Biochemist: The target is profilin from Ectocarpus, with this sequence: MSGWNAYVDTQLVATGAVCQAGIFGKADMQCYANAGDFQLRGYNTAVTGDDGVERDTAINEAADMLGFVTSGTKAATGWRMNGTKYVVLRELEGPVLYLKRTKGSACFACTNTLVIVGVFDDEACKEHHPSSTAGALACNKAVEDLAEYLRSAGY

The starting design is a 77-residue minibinder: NERPIRPEEAEDPENQRLYEEFKRLSRAYRKATPEELDEVFRRLMAVIRRALKRMGGLYLTARRAISAQYARRKAAQ

Here is the predicted structure of the unmutated complex.
Amino acid sequence: MSGWNAYVDTQLVATGAVCQAGIFGKADMQCYANAGDFQLRGYNTAVTGDDGVERDTAINEAADMLGFVTSGTKAATGWRMNGTKYVVLRELEGPVLYLKRTKGSACFACTNTLVIVGVFDDEACKEHHPSSTAGALACNKAVEDLAEYLRSAGY
Amino acid sequence: NERPIRPEEAEDPENQRLYEEFKRLSRAYRKATPEELDEVFRRLMAVIRRALKRMGGLYLTARRAISAQYARRKAAQ
């Protein structure tokens, strides 16, 4: 049994508020668990700079996330996961990020050795969480609870 | 309260079988028609309860979430 996938399936996906999820090694962003085909991707996209000019920009989501967990600095190109750009609504100690996108949200949390991400989507999660606000809160809670559970296990 | 799964528990073939059944029944539960719901729920909860006896607190969140979901789906009928 992949113990990492079991955590994702039993503690994130089972809540009905998490349609995509990942667990990664904090040191290298190697993926240990996945649900919903959640990946940190590389691609080119148009990014508007501080000067208002749009430029075709290479994005490496894993490298950007690794940079954040090692230095605390968020990439100037925005917070991007699985090809989607999020707004950071809140940063808490841990770090923990509450993230927002159109018709969805996500939570990012760290332990000593792991990064945990859960994604809520209005449409994908509507059966059990038709309220976007309640669903986003449930997703955040599930991710933070799993992070605490894994910390108690020594991670 | 909820202890982490031990390495020997993760490698145990019966625990692996229970995890595979949990995945299968969770999918069936998400897709269940009103006619199928009660039977799929009973089977899923039986797997969860057995897994909880064997693997510490790994399935506690799933038990709580699926029970609450089921209660809401039944109340909506």

Structural biologist: Every structure here is modelled, and every verdict on binding is predicted from the modelled interface rather than measured.

Biochemist: The first candidate is L58Y, in the binder's helix 4. What does the leucine touch, and how does tyrosine compare?

Structural biologist: L58 rests against target A6 and Y7, while its backbone hydrogen-bonds to target T10 and Q11. With tyrosine, computed binding goes down sharply, so the starting design remains the baseline. The binder can no longer be placed reliably, leaving no new contacts to interpret. I infer that the site depends on leucine's particular shape, which a long, flat ring does not reproduce.

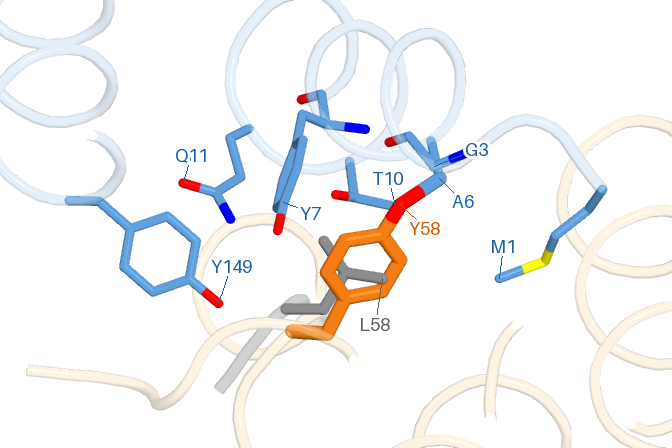
Binder L58Y is shown with the old side chain in gray, the new one in orange, and target residues, including A6, Y7, T10 and Q11, in blue. Dashes in these pictures mark polar contacts in a single prediction; some don't hold up in repeat predictions, and the text doesn't count them.

Biochemist: What about Y19F, in helix 2?

Structural biologist: Binder Y19 contacts target M1, A6 and D9, and hydrogen-bonds to D9 and the backbone of target N5. The substitution is predicted to be strongly deleterious. Phenylalanine lies against all those residues but makes neither hydrogen bond. Elsewhere, binder K23 and Y29 gain contacts, while Q16 and L58 lose some. The missing hydroxyl is the likely cause, since a bare ring cannot satisfy those polar partners.

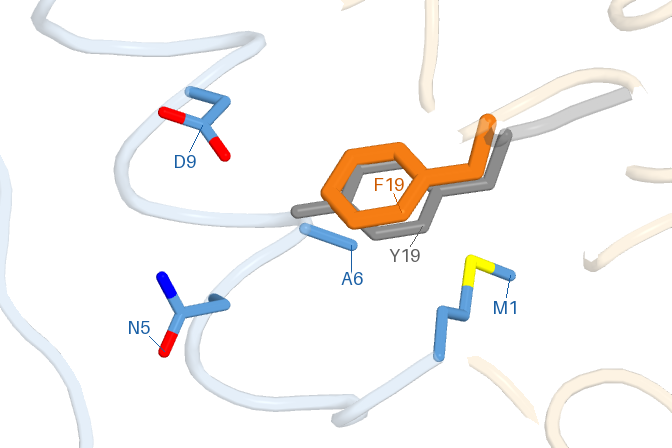
Binder Y19F is shown with target M1, N5, A6 and D9.

Biochemist: Back in helix 4, what does L58A do?

Structural biologist: It shortens the leucine that meets target A6 and Y7, beside the backbone bonds to target T10 and Q11. This candidate is far inferior by the score, and again no dependable bound arrangement emerges. Since both a larger and a smaller residue fare badly, leucine probably fills this nonpolar patch in a way that also positions its backbone.

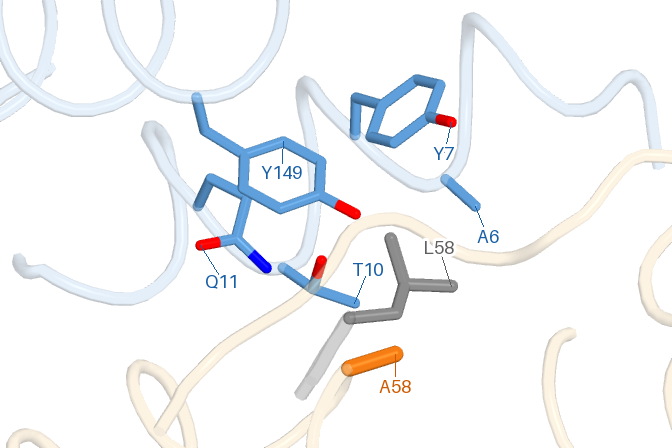
Binder L58A is shown with target A6, Y7, T10, Q11 and Y149.

Biochemist: And A65V, further along that helix?

Structural biologist: Binder A65 only grazes target A14 and T15. With valine, the modelled interaction gets much weaker. V65 presses against T15, and binder E2 and I5 pick up contacts, but binder Q69 loses its hydrogen bond to the A14 backbone. The branched side chain may wedge the helix away from a surface that alanine lets it approach.

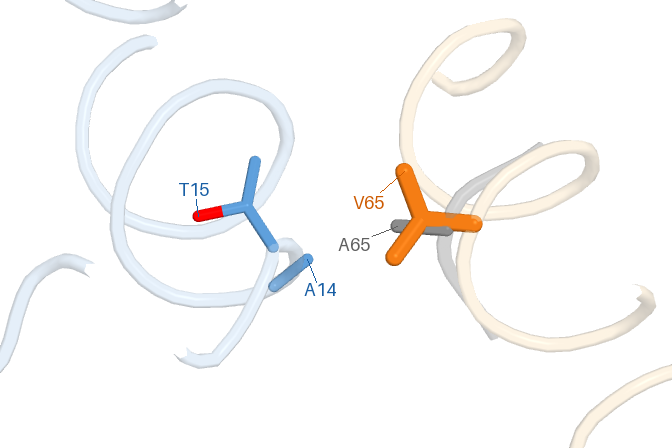
Binder A65V is shown with target A14 and T15.

Biochemist: How does G57R fare, also in helix 4?

Structural biologist: Binder G57 has only marginal contact with target Q11 and Y149. The substitution is predicted to be neutral and is not carried forward. Arginine reaches the Y149 side of the site, while binder Q16 loses touch with target M1. There seems to be room for a long side chain, but its contact with Y149 brings no net benefit.

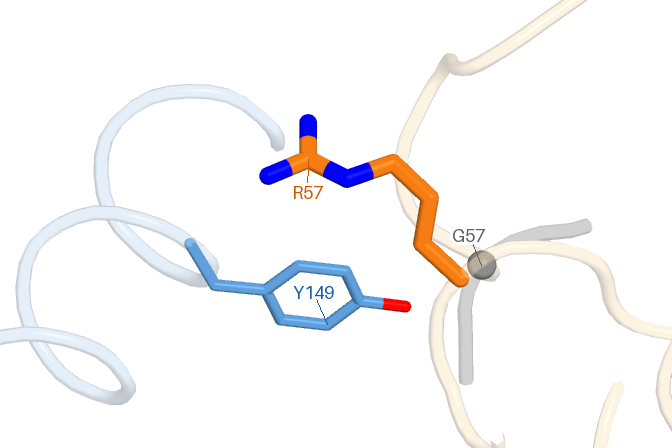
Binder G57R is shown with target Y149.

Biochemist: What happens with P4M, in the binder's N-terminal loop?

Structural biologist: P4 sits against target A153. With methionine, computed binding goes up, and this candidate becomes the baseline. M4 nestles against target Y7, Q11 and Y149, with a backbone hydrogen bond to Y149. Binder R6 gains a hydrogen bond to target Y155, binder T61 gains one to Q11, and binder P7 meets Y7, although L58 loses target A6. A flexible, nonpolar side chain plausibly suits the tyrosine rings, and removing proline may also let the loop settle differently.

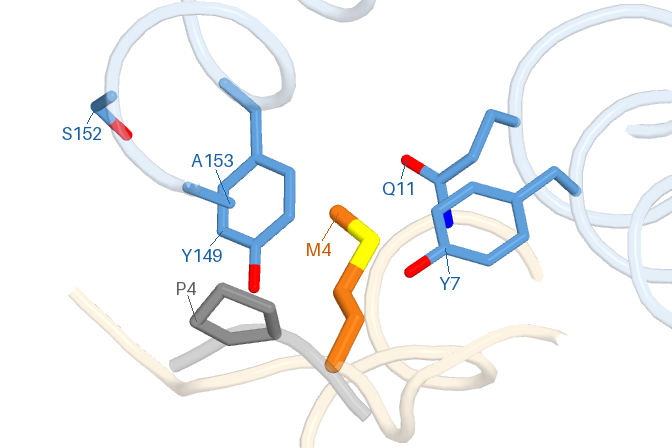
Binder P4M is shown with target Y7, Q11, Y149, S152 and A153.

Biochemist: With M4 in place, what about T61L in helix 4?

Structural biologist: Binder T61 now both touches and hydrogen-bonds to target Q11. Leucine is predicted to be highly deleterious. It keeps the contact but loses the bond. The glutamine's amide probably favors a small polar partner, and the added bulk may be awkward too.

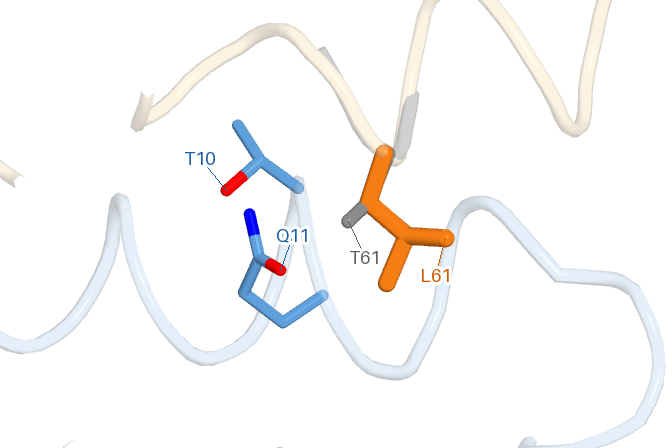
Binder T61L is shown with target T10 and Q11.

Biochemist: What does E2P do in the N-terminal loop?

Structural biologist: Binder E2 just brushes target Y149. Computed binding stays about level, so the baseline holds. Proline makes the same faint contact, suggesting that neither the charge nor the backbone freedom at this position contributes much.

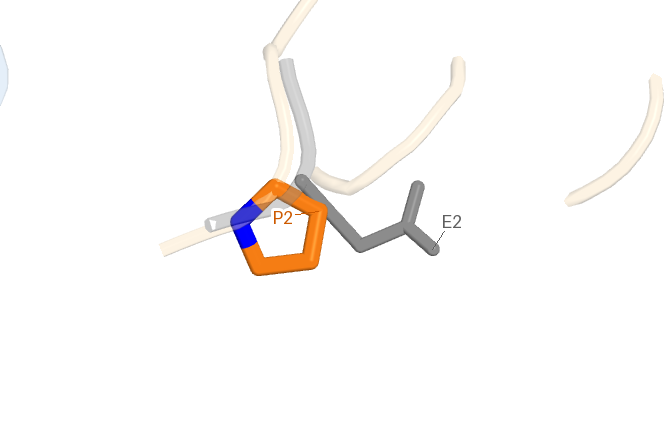
Binder E2P is shown with no target residue near enough to draw.

Biochemist: And A10K, in helix 1?

Structural biologist: Binder A10 lightly touches target G3. The candidate is inferior by the score. Lysine finds no lasting partner, and the binder shifts on the target. Its M4 leaves target Y7, Q11 and Y149 for target Y32, T113 and L114. Perhaps the approach to G3 has little room for anything larger than alanine, so a local change disturbs the whole arrangement.

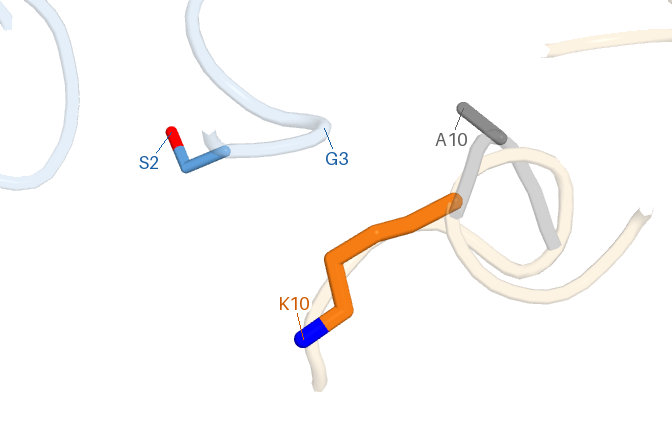
Binder A10K is shown with target S2 and G3.

Biochemist: How about E20P, in helix 2?

Structural biologist: Binder E20 makes only glancing contact with target M1. With proline, computed binding goes down steeply, and the binder's placement becomes uncertain. Proline lacks the backbone hydrogen that a helix needs, so I suspect it distorts the segment carrying binder Y19 and F22. A residue can matter through the fold while hardly meeting the target.

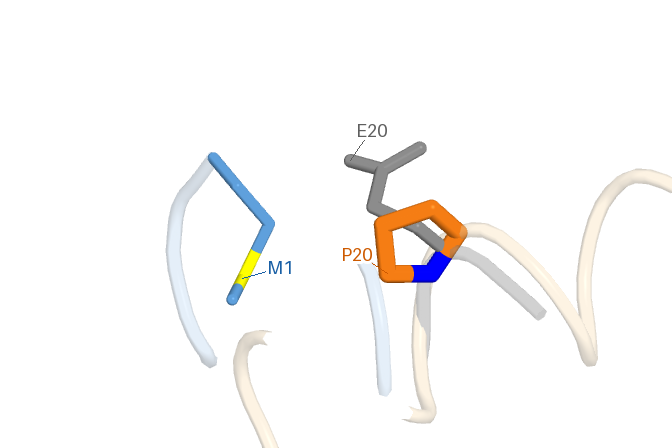
Binder E20P is shown with target M1.

Biochemist: What comes of Q69E, in helix 4?

Structural biologist: Binder Q69 hydrogen-bonds to the backbone of target A14 and leans on target H128. The modelled interaction is essentially unchanged, and glutamine stays. Glutamate keeps the H128 contact but loses the hydrogen bond, and the salt bridge between binder R73 and target E127 also disappears. Those polar links appear dispensable, so losing the A14 bond is unlikely to explain A65V by itself.

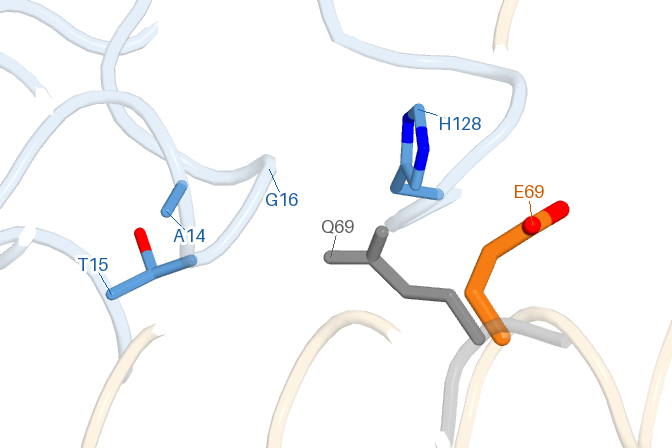
Binder Q69E is shown with target A14, T15, G16 and H128.

Biochemist: And R6D, in the N-terminal loop?

Structural biologist: Binder R6 hydrogen-bonds to target Y155. Aspartate is far inferior by the score. It only skims target Y7 and Y155, binder P7 loses contact with Y155, and binder E11 loses its hydrogen bond to the backbone of target G3. Aspartate is probably too short. Y155 also ends the target chain, so its terminal carboxylate may favor a positive neighbor and repel a negative one.

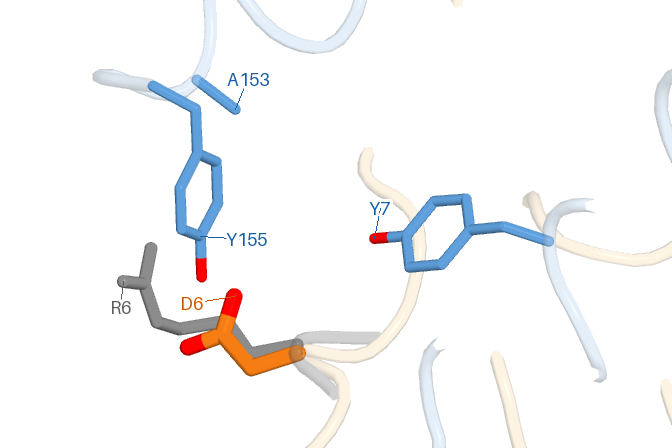
Binder R6D is shown with target Y7, A153 and Y155.

Biochemist: What about its neighbor, with I5A?

Structural biologist: In the baseline, binder I5 hydrogen-bonds to target Y7 through its backbone. Alanine is predicted to be beneficial and joins M4 in the new baseline. The backbone bond survives, and binder A10 and E11 settle against target G3, while binder P7 loses target Y155. The bond needs no large side chain, and trimming isoleucine may let helix 1 sit closer to the target.

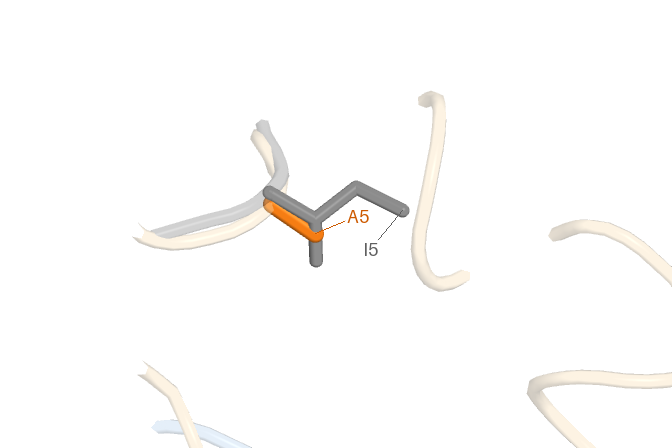
Binder I5A is shown with no target residue within drawing range.

Biochemist: On that baseline, how does F22V in helix 2 compare?

Structural biologist: Binder F22 lies across target D9 and T10. The modelled interaction gets far weaker with valine, which makes no consistent contact. Binder A62 also loses its contact and backbone hydrogen bond with T10, and binder T61 no longer nestles against target Q11. New contacts from binder R6 and P7 do not compensate. The ring probably spans a gap that valine cannot, helping to seat helix 4 as well.

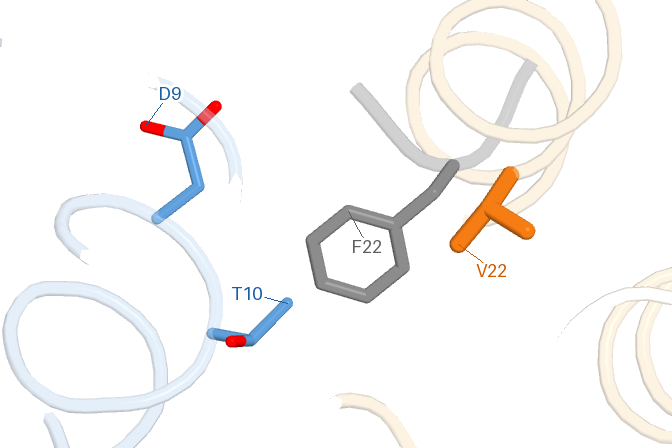
Binder F22V is shown with target D9 and T10.

Biochemist: Returning to helix 1, what does A10T do?

Structural biologist: Binder A10 now rests against target G3. With threonine, computed binding goes down, even though the new residue hydrogen-bonds to the G3 backbone and binder P7 regains target Y155. The contacts alone do not explain this. Taken with A10K, it suggests that alanine's small size suits this close approach.

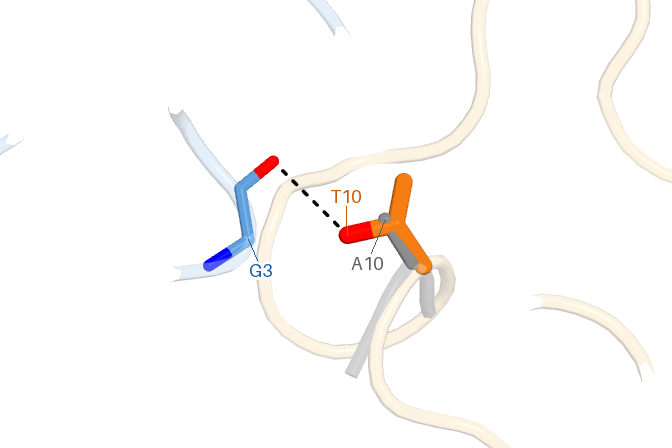
Binder A10T is shown with target G3.

Biochemist: And N1D, at the binder's N-terminus?

Structural biologist: N1 has no persistent contact with the target. The substitution is predicted to be neutral and is not kept. Aspartate finds no partner either, so this loose end probably contributes little.

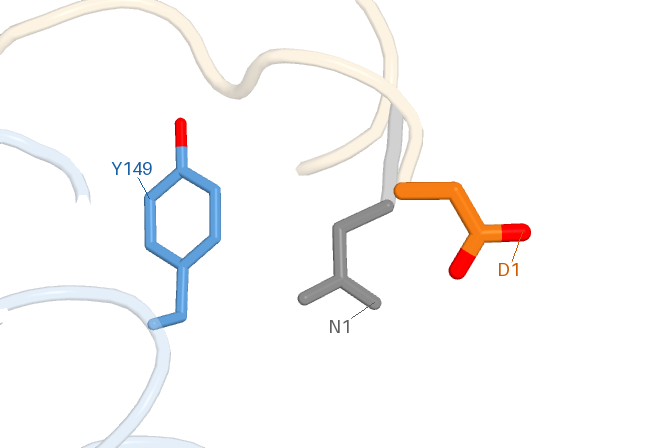
Binder N1D is shown with target Y149.

Biochemist: Which design is best overall?

Structural biologist: It is P4M+I5A, which is far superior to the start by the score and has a confidently predicted interface. Its sequence is: NERMARPEEAEDPENQRLYEEFKRLSRAYRKATPEELDEVFRRLMAVIRRALKRMGGLYLTARRAISAQYARRKAAQ

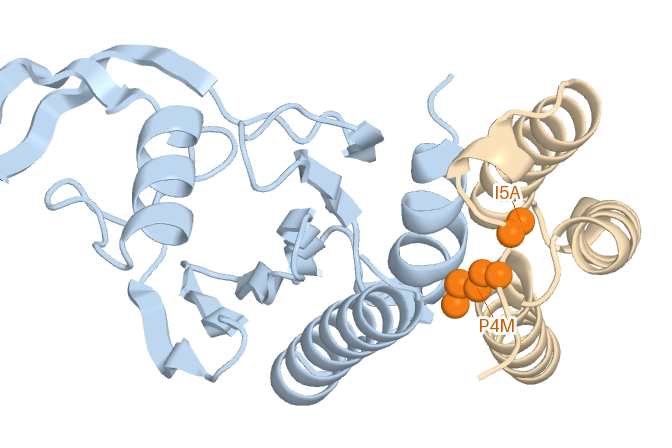
The whole final complex is shown with the target in pale blue, the binder in pale orange, and the side chains changed by P4M+I5A as orange spheres.

Biochemist: So what does this target want from a binder?

Structural biologist: The predictions favor a close fit around the target's N-terminal helix. On binder helix 2, that means tyrosine at 19, with its hydroxyl directed at target D9, and phenylalanine at 22 over target D9 and T10. On helix 4, they favor leucine at 58 against target A6 and Y7, a small hydrogen-bonding residue at 61 for target Q11, and alanine at 65.

Near the binder's N-terminus, they favor a flexible, nonpolar methionine at 4 against target Y7 and Y149, arginine at 6 for target Y155, and small alanines at 5 and 10. Binder positions 1, 2, 57 and 69 tolerate the substitutions tried, without predicted gain.

The predictions argue against resizing L58, shrinking F22, removing the hydroxyls at 19 and 61, putting aspartate at 6, adding bulk at 10 or 65, or placing proline within helix 2.